The target is cerato-platanin, from Dikarya.

Target sequence: MKLSTLLAPLALIPSIYAVKTTYDTVYENPKGSLATVACSNGDNGLLTRGFTTFGSLPSFPRIGGAPAVTGWNSPGCGTCWNLTYTNPQGVSKSVVITAIDVAIPNYNIALSAMNELTNNQAVQFGIVPVTAAQVPASACGL

Starting nanobody (VHH), numbered sequentially along the chain: EVQLVESGGGVVQPGGSLRLSCVASRITVSESQIAWYRQTPGNQRDWLATIFPDGLPAYADSVKGRFTVSRDNAKNTVYLQMNSLRPEDTALYYCRDPNHNYWGQGTLVTVSS

In silico complex, binder last:
């Protein structure tokens, strides 16, 4: 019996592993303008797709900055990311986030979204490790 | 280190005009998204206007038609031209580059008779 073939799934742990997220309360404001974030105008922007405010996004308040967004009009704008936090007891929680802004090198998401991950401990923790995987845009309602 | 320095604030009568400046260092304004905000004591910063790298502007409804954002690439400076000022425009004014997560120091505008 060869266990080495069962270890091939380690190649399924991509370079997106070992990132972190913080929170930012600006993403809680449904009236916040998309003109204030990197994913604003331009061919890849969310204003160009007909959205105007953070609250107009289908996944609001599950929005934030992501490493996939490299700057204004990034091809990463409007991509959808499943973030997973695993606590010290081994319990995992996940949230999908629409990428709307820069947050190099990590994520920076709405406070309520980070509270979903942390069982309402986002403020106490400030920053947590997460795993991130891109999912279809339809998971964020796009 | 990226720095944004606001200036041009002062005291003006209602109906008057001011031009604010945001001088940038360590970034190039023609490649940047620069936004203007204002804040009164006890309140959140309110977004006013953005100038995008392609040179197009966006405005909040509260200032559209009265305020104009522009830039001078040779001076690495963004401007906010404020016309038809009202007492409600009294605030501390800031410029910001979202890609670098820095706030300027602010410049005070007071509109009073």
């Amino acid at each position: 019996m060869k266990l080495s073939t069962l270890l091939a799934p380690l190649a399924l742990i991509p370079s997106i592993y070992a990132v972190k997220t913080t929170y930012d309360t600006v993403y809680e404001n449904p009236k916040g303008s998309l003109a204030t974030v990197a994913c604003s105008n331009g061919d890849n922007g969310l204003l160009t797709r007909g959205f105007t405010t953070f609250g107009s996004l289908p996944s609001f308040p599950r929005i934030g900055g992501a490493p996939a967004v490299t700057g204004w009009n990034s091809p990463g704008c409007g991509t959808c990311w499943n973030l997973t936090y695993t606590n010290p007891q081994g319990v995992s929680k996940s949230v999908v986030i629409t990428a709307i802004d820069v947050a190099i090198p990590n994520y920076n998401i709405a406070l309520s979204a980070m509270n979903e991950l942390t069982n309402n401990q986002a403020v106490q923790f400030g920053i947590v490790p997460v795993t991130a995987a891109q999912v279809p845009a339809s998971a964020c309602g796009l | 280190e990226v720095q944004l320095v606001e200036s041009g604030g002062g005291v003006v009568q209602p109906g008057g005009s001011l031009r604010l400046s945001c001088v940038a260092s360590r970034i190039t304004v023609s490649e940047s998204q620069i936004a203007w905000y204002r804040q009164t004591p006890g309140n959140q910063r309110d977004w006013l206007a953005t100038i995008f790298p392609d040179g197009l502007p966006a405005y909040a409804d509260s200032v559209k038609g009265r305020f104009t954002v522009s830039r001078d690439n040779a001076k690495n400076t963004v401007y906010l031209q404020m016309n038809s000022l009202r007492p409600e425009d009294t605030a501390l004014y800031y410029c910001r580059d979202p890609n670098h997560n820095y706030w300027g120091q602010g410049t005070l505008v007071t509109v009073s008779s």

All structures and binding outcomes here are computed predictions, and none has been measured.

The first mutant is P57I, in the binder's CDR2, where the proline makes no steady contact with the target. The predicted binding call is no change. Isoleucine finds no lasting partner either, so its branched hydrophobic side chain probably has nothing to work with here, and the starting design remains the parent sequence.

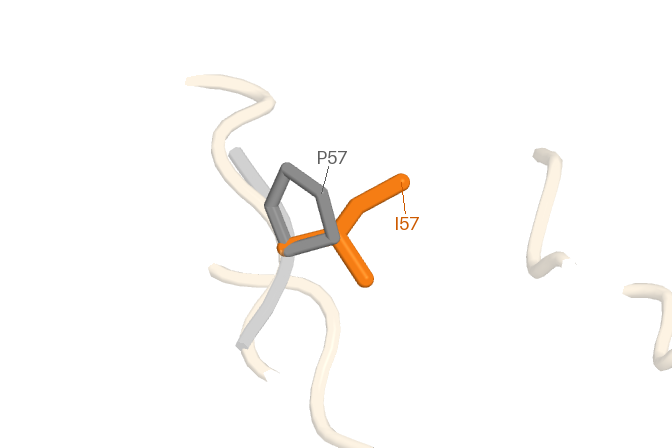
Binder change P57I, with no target residue near enough to draw; close-ups show the old side chain in gray, the new one in orange and target residues in blue. Dashes in these pictures mark polar contacts in a single prediction; the discussion ignores those that don't recur across predictions.

Next door in CDR2, A58I replaces an alanine that only grazes the target's A35. Relative to the parent sequence, this change is likely very detrimental to binding. The mutant cannot be placed on the target with confidence. One possibility is that the alanine's light contact marks a tight space with no room for a branched side chain.

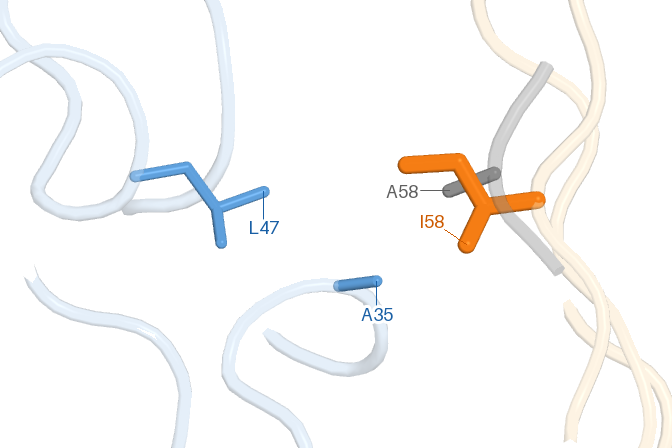
Binder change A58I with target A35 and L47.

P53Y changes a CDR2 proline that rests against the target's W72. The computed verdict is reduced binding. Tyrosine still lies against W72, and binder T50 and F52 add packing with target A35 and L47, respectively, so the contacts do not explain the loss. Proline restricts the backbone and may hold the loop in a useful shape.

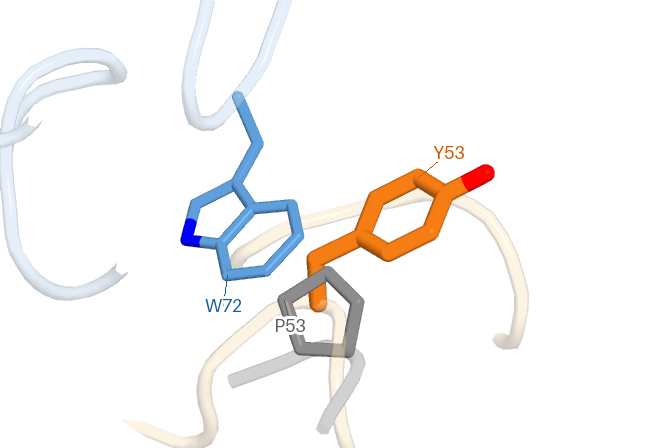
Binder change P53Y with target W72.

P53I/D54E/N99R alters that proline together with binder D54, which hydrogen-bonds to target N41 and leans on W72, and CDR3 residue N99, which brushes target A38, G71, W72 and V102. The complex is likely far looser than with the parent sequence. No reliable binding mode emerges. A longer acid could misplace the bond to N41, and arginine could crowd the target loops, but this mutant cannot separate the causes.

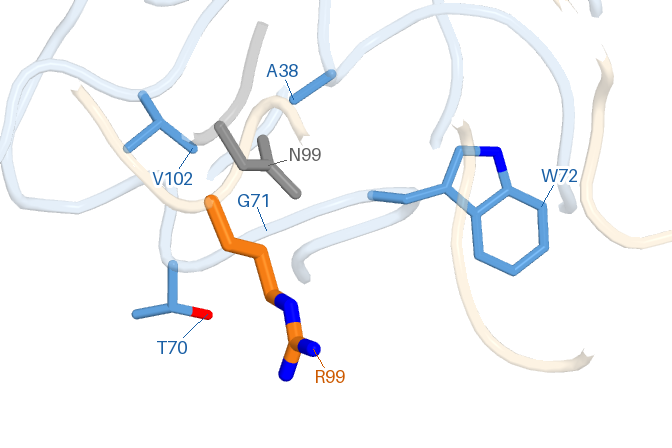
Binder change N99R with target A38, T70, G71, W72 and V102.

F52Q swaps the CDR2 phenylalanine that lies across target A35, S40 and N41 for a polar amide. Affinity is predicted to be lost as a result. Glutamine hydrogen-bonds to the target's A35 backbone and to S40, while binder Q33 gains contact with target W72. The new bonds apparently do not repay the loss of a broad aromatic face, perhaps because polar groups must shed water to form them.

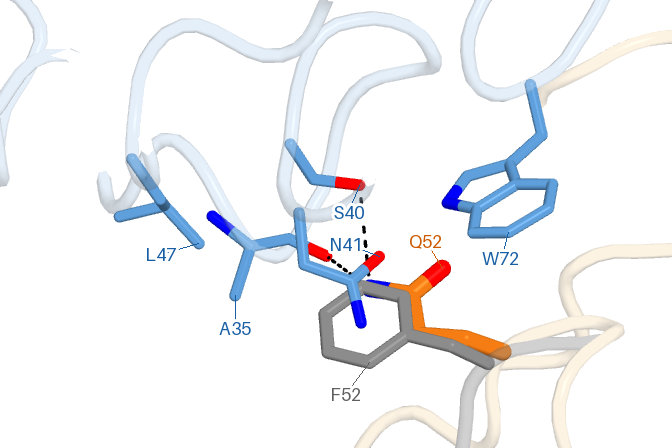
Binder change F52Q with target A35, S40, N41, L47 and W72.

F52L/A58L/P98S combines changes to the same phenylalanine, the alanine near target A35, and a CDR3 proline in faint contact with target T36 and D101. The predicted call is a large loss, and the mutant's position on the target is uncertain. Less ring surface at 52 and more bulk at 58 would both fit the earlier single mutants, though no one change can be blamed.

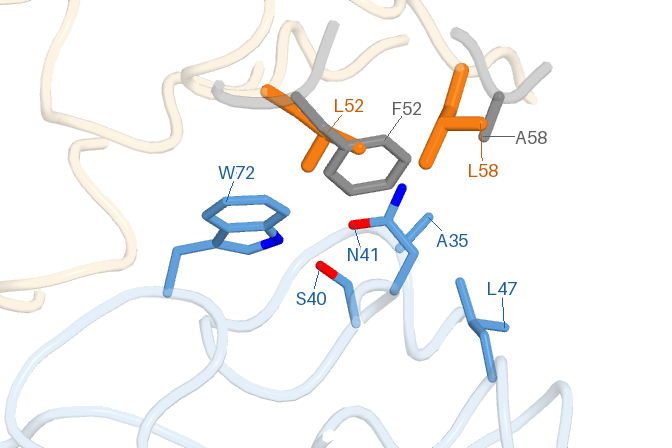
Binder changes F52L/A58L with target A35, S40, N41, L47 and W72.

In P53L/L56F/N99T, the binder gives up the proline against target W72, a CDR2 leucine that skims target N41, and the asparagine lightly touching target A38, G71, W72 and V102. The combination is likely strongly detrimental to binding. There is no dependable complex to inspect. Losing P53 is again a suspect, but the other changes may matter as much.

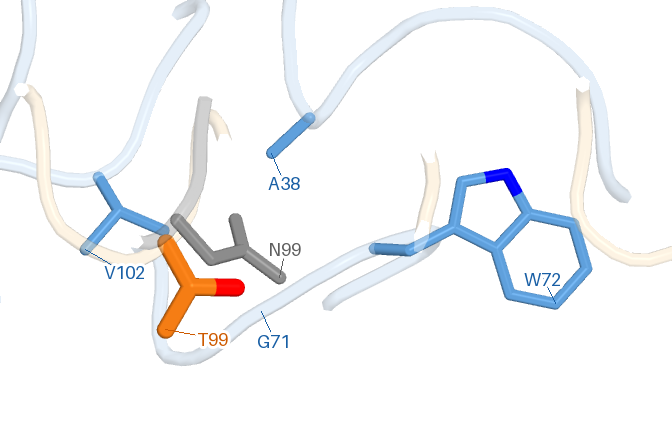
Binder change N99T with target A38, G71, W72 and V102.

T50Y replaces a CDR2 threonine that hydrogen-bonds to the backbone of A35, in a target helix. The computed verdict is sharply reduced binding, with no convincing docked arrangement. Tyrosine keeps a hydroxyl but carries it much farther out, so it probably both misses the backbone partner and pushes a ring into space the target needs.

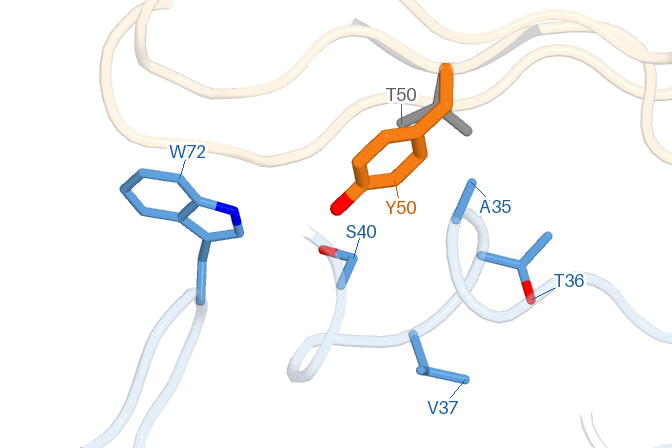
Binder change T50Y, superimposed on the parent pose, with target A35, T36, V37, S40 and W72.

F52R puts a long, positively charged side chain in place of the ring covering target A35, S40 and N41. The resulting complex is likely much looser than with the parent sequence, and its geometry is unresolved. These target residues are uncharged, so arginine would presumably sacrifice ring packing with no salt bridge in return.

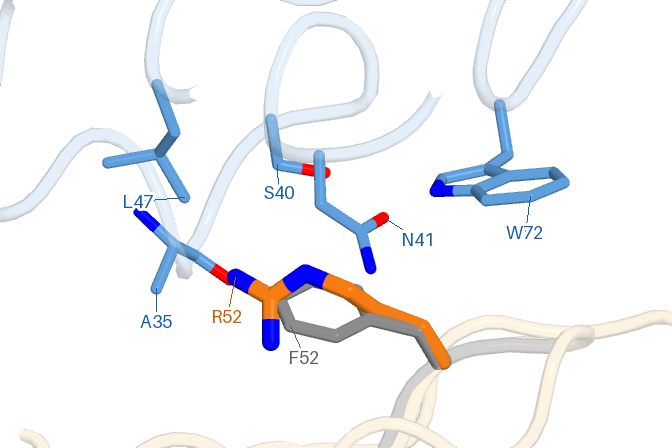
Binder change F52R, superimposed on the parent pose, with target A35, S40, N41, L47 and W72.

R96L changes an arginine at the base of CDR3 that has no consistent target contact. As a result, predicted affinity is lost. Leucine makes no steady contact either, leaving the decline without a direct explanation. The arginine may support the loop or contribute through its charge. The starting design is still the parent sequence.

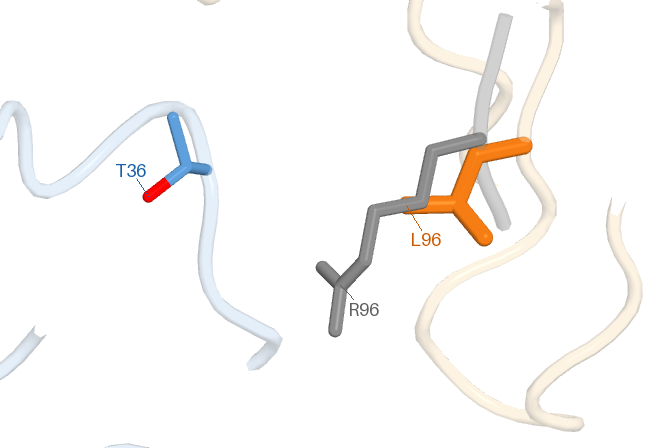
Binder change R96L with target T36.

T28P introduces proline into CDR1, replacing a threonine with no steady hold on the target. The predicted binding call is a gain. The proline has no regular partner either, so any benefit is presumably indirect, perhaps from stiffening CDR1 in a shape that suits binding. T28P is carried forward in the new parent sequence.

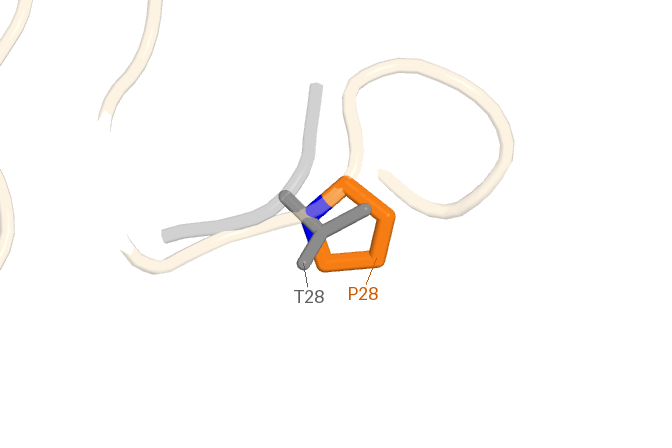
Binder change T28P, with no target residue near enough to draw.

P53I, now without its earlier companions, replaces the proline that sits on target W72. Relative to the new parent sequence, it is likely detrimental to binding. Isoleucine still meets W72, but binder D54 no longer does, while binder Y37, T50 and F52 gain packing on target T36, A35 and L47, respectively. As with tyrosine, extra contacts accompany a poorer prediction, which suggests that proline's compact shape or backbone restraint is what counts.

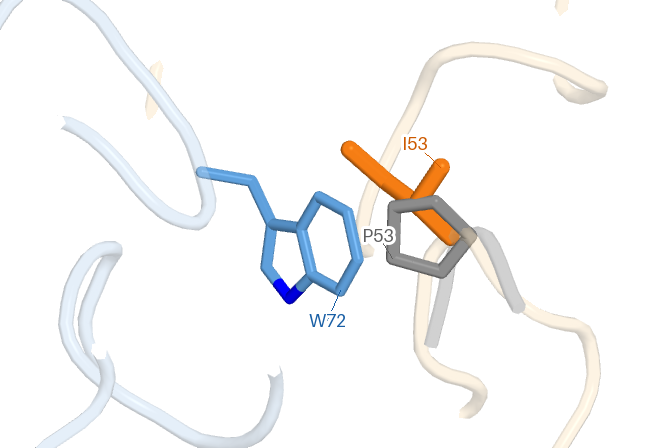
Binder change P53I with target W72.

N99W places a large aromatic side chain where the CDR3 asparagine only brushes target A38, G71, W72 and V102. The computed verdict is reduced binding. Tryptophan does settle against G71 and V102, so a lack of contact is not the problem. Its bulk may fit awkwardly between these target loops.

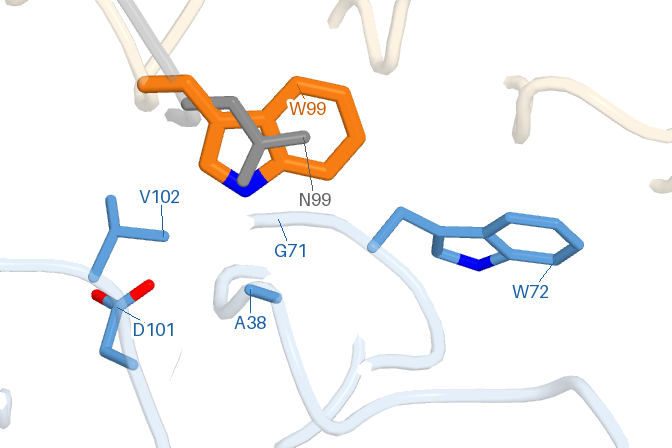
Binder change N99W with target A38, G71, W72, D101 and V102.

S32T/N99D/H100R changes that lightly engaged asparagine along with a CDR1 serine and a CDR3 histidine, neither of which contacts the target steadily. The complex is likely far tighter than with the parent sequence. Binder T32 and R100 remain without steady partners, but D99 nestles against target G71 and W72 and hydrogen-bonds to the W72 backbone. Binder Q33 gains packing on W72 and loses its bond to the target's A35 backbone, R96 bonds to the target's T36 backbone, and D54 loses its contact with W72.

A short carboxylate is a good acceptor for an exposed backbone NH, which makes D99 a plausible contributor, although no mutant isolates it. All three changes join T28P in the parent sequence.

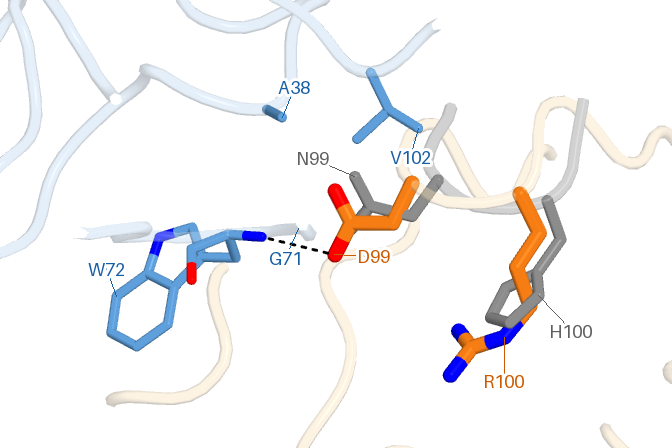
Binder changes N99D/H100R with target A38, G71, W72 and V102.

P98V replaces the CDR3 proline that makes only glancing contact with target T36 and D101. As a result, affinity is predicted to be gained. Valine packs against target V37, binder D99 adds contact with target A38, and binder D54 returns to target W72. A small hydrophobic side chain suits V37, and releasing the proline's constraint may help the loop settle. P98V is kept in the parent sequence.

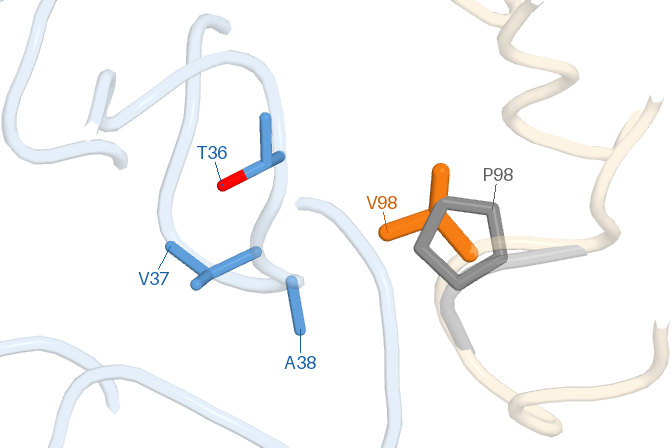
Binder change P98V with target T36, V37 and A38.

F52D substitutes a short acid for the phenylalanine, which in this parent sequence covers target A35, S40, N41 and L47. The predicted call is a large loss, and no trustworthy pose is found. Aspartate probably leaves the patch uncovered while placing a charge beside nonpolar A35 and L47. Together with glutamine and arginine, it points to a need for hydrophobic cover here.

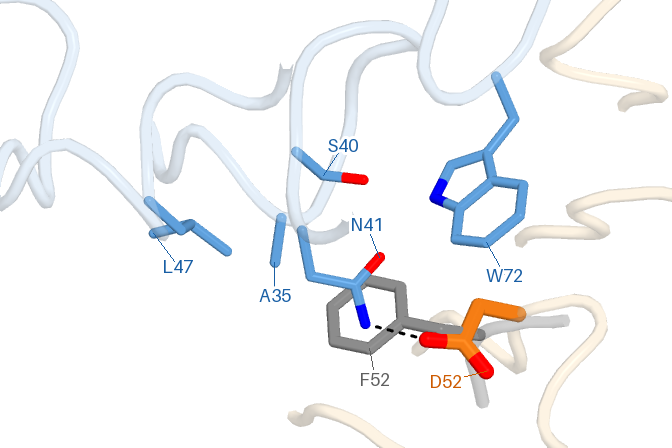
Binder change F52D with target A35, S40, N41, L47 and W72.

The best design overall is T28P/S32T/P98V/N99D/H100R. It is predicted to bind far better than the starting nanobody, and its interface is modelled with confidence.

Final sequence: EVQLVESGGGVVQPGGSLRLSCVASRIPVSETQIAWYRQTPGNQRDWLATIFPDGLPAYADSVKGRFTVSRDNAKNTVYLQMNSLRPEDTALYYCRDVDRNYWGQGTLVTVSS

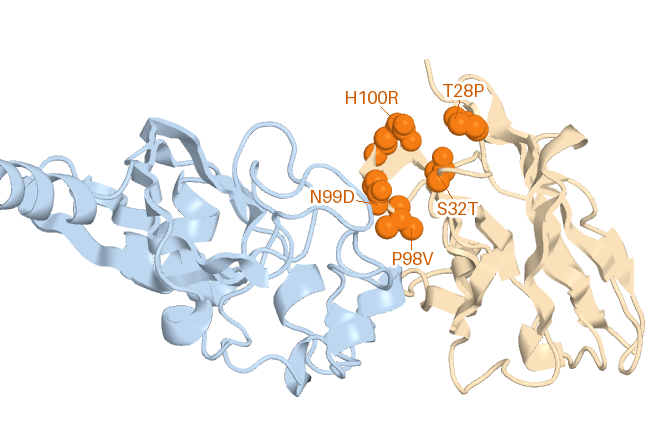
The final complex, with the target in pale blue, the binder in pale orange and side chains that differ from the start as orange spheres.

For this target, the predictions favor a binder that combines close packing with hydrogen bonds to exposed backbone, along the stretch from target S33 to N41 and on the loop bearing W72. In the binder's CDR2, they favor a small hydroxyl at 50 for the target's A35 backbone, phenylalanine at 52 over target A35, S40, N41 and L47, and proline at 53 against target W72. Binder D54 bonds to target N41 and also touches W72. Framework W47 covers target S33, A35 and T36, and binder Q33 bonds to the target's V37 backbone and S40 while resting on W72, although neither binder residue is varied here.

In CDR3, the preferred set is arginine at 96 for the target's T36 backbone, valine at 98 against target V37, and aspartate at 99 for the target's W72 backbone, the last supported only in combination with S32T/H100R. Proline at binder position 28 is favored despite lacking steady contact. The predictions argue against added bulk at binder positions 50 and 58, polar or charged replacements for F52, exchanging P53 for larger side chains, leucine at 96 and tryptophan at 99. On this surface, additional contacts alone are a poor guide to predicted affinity.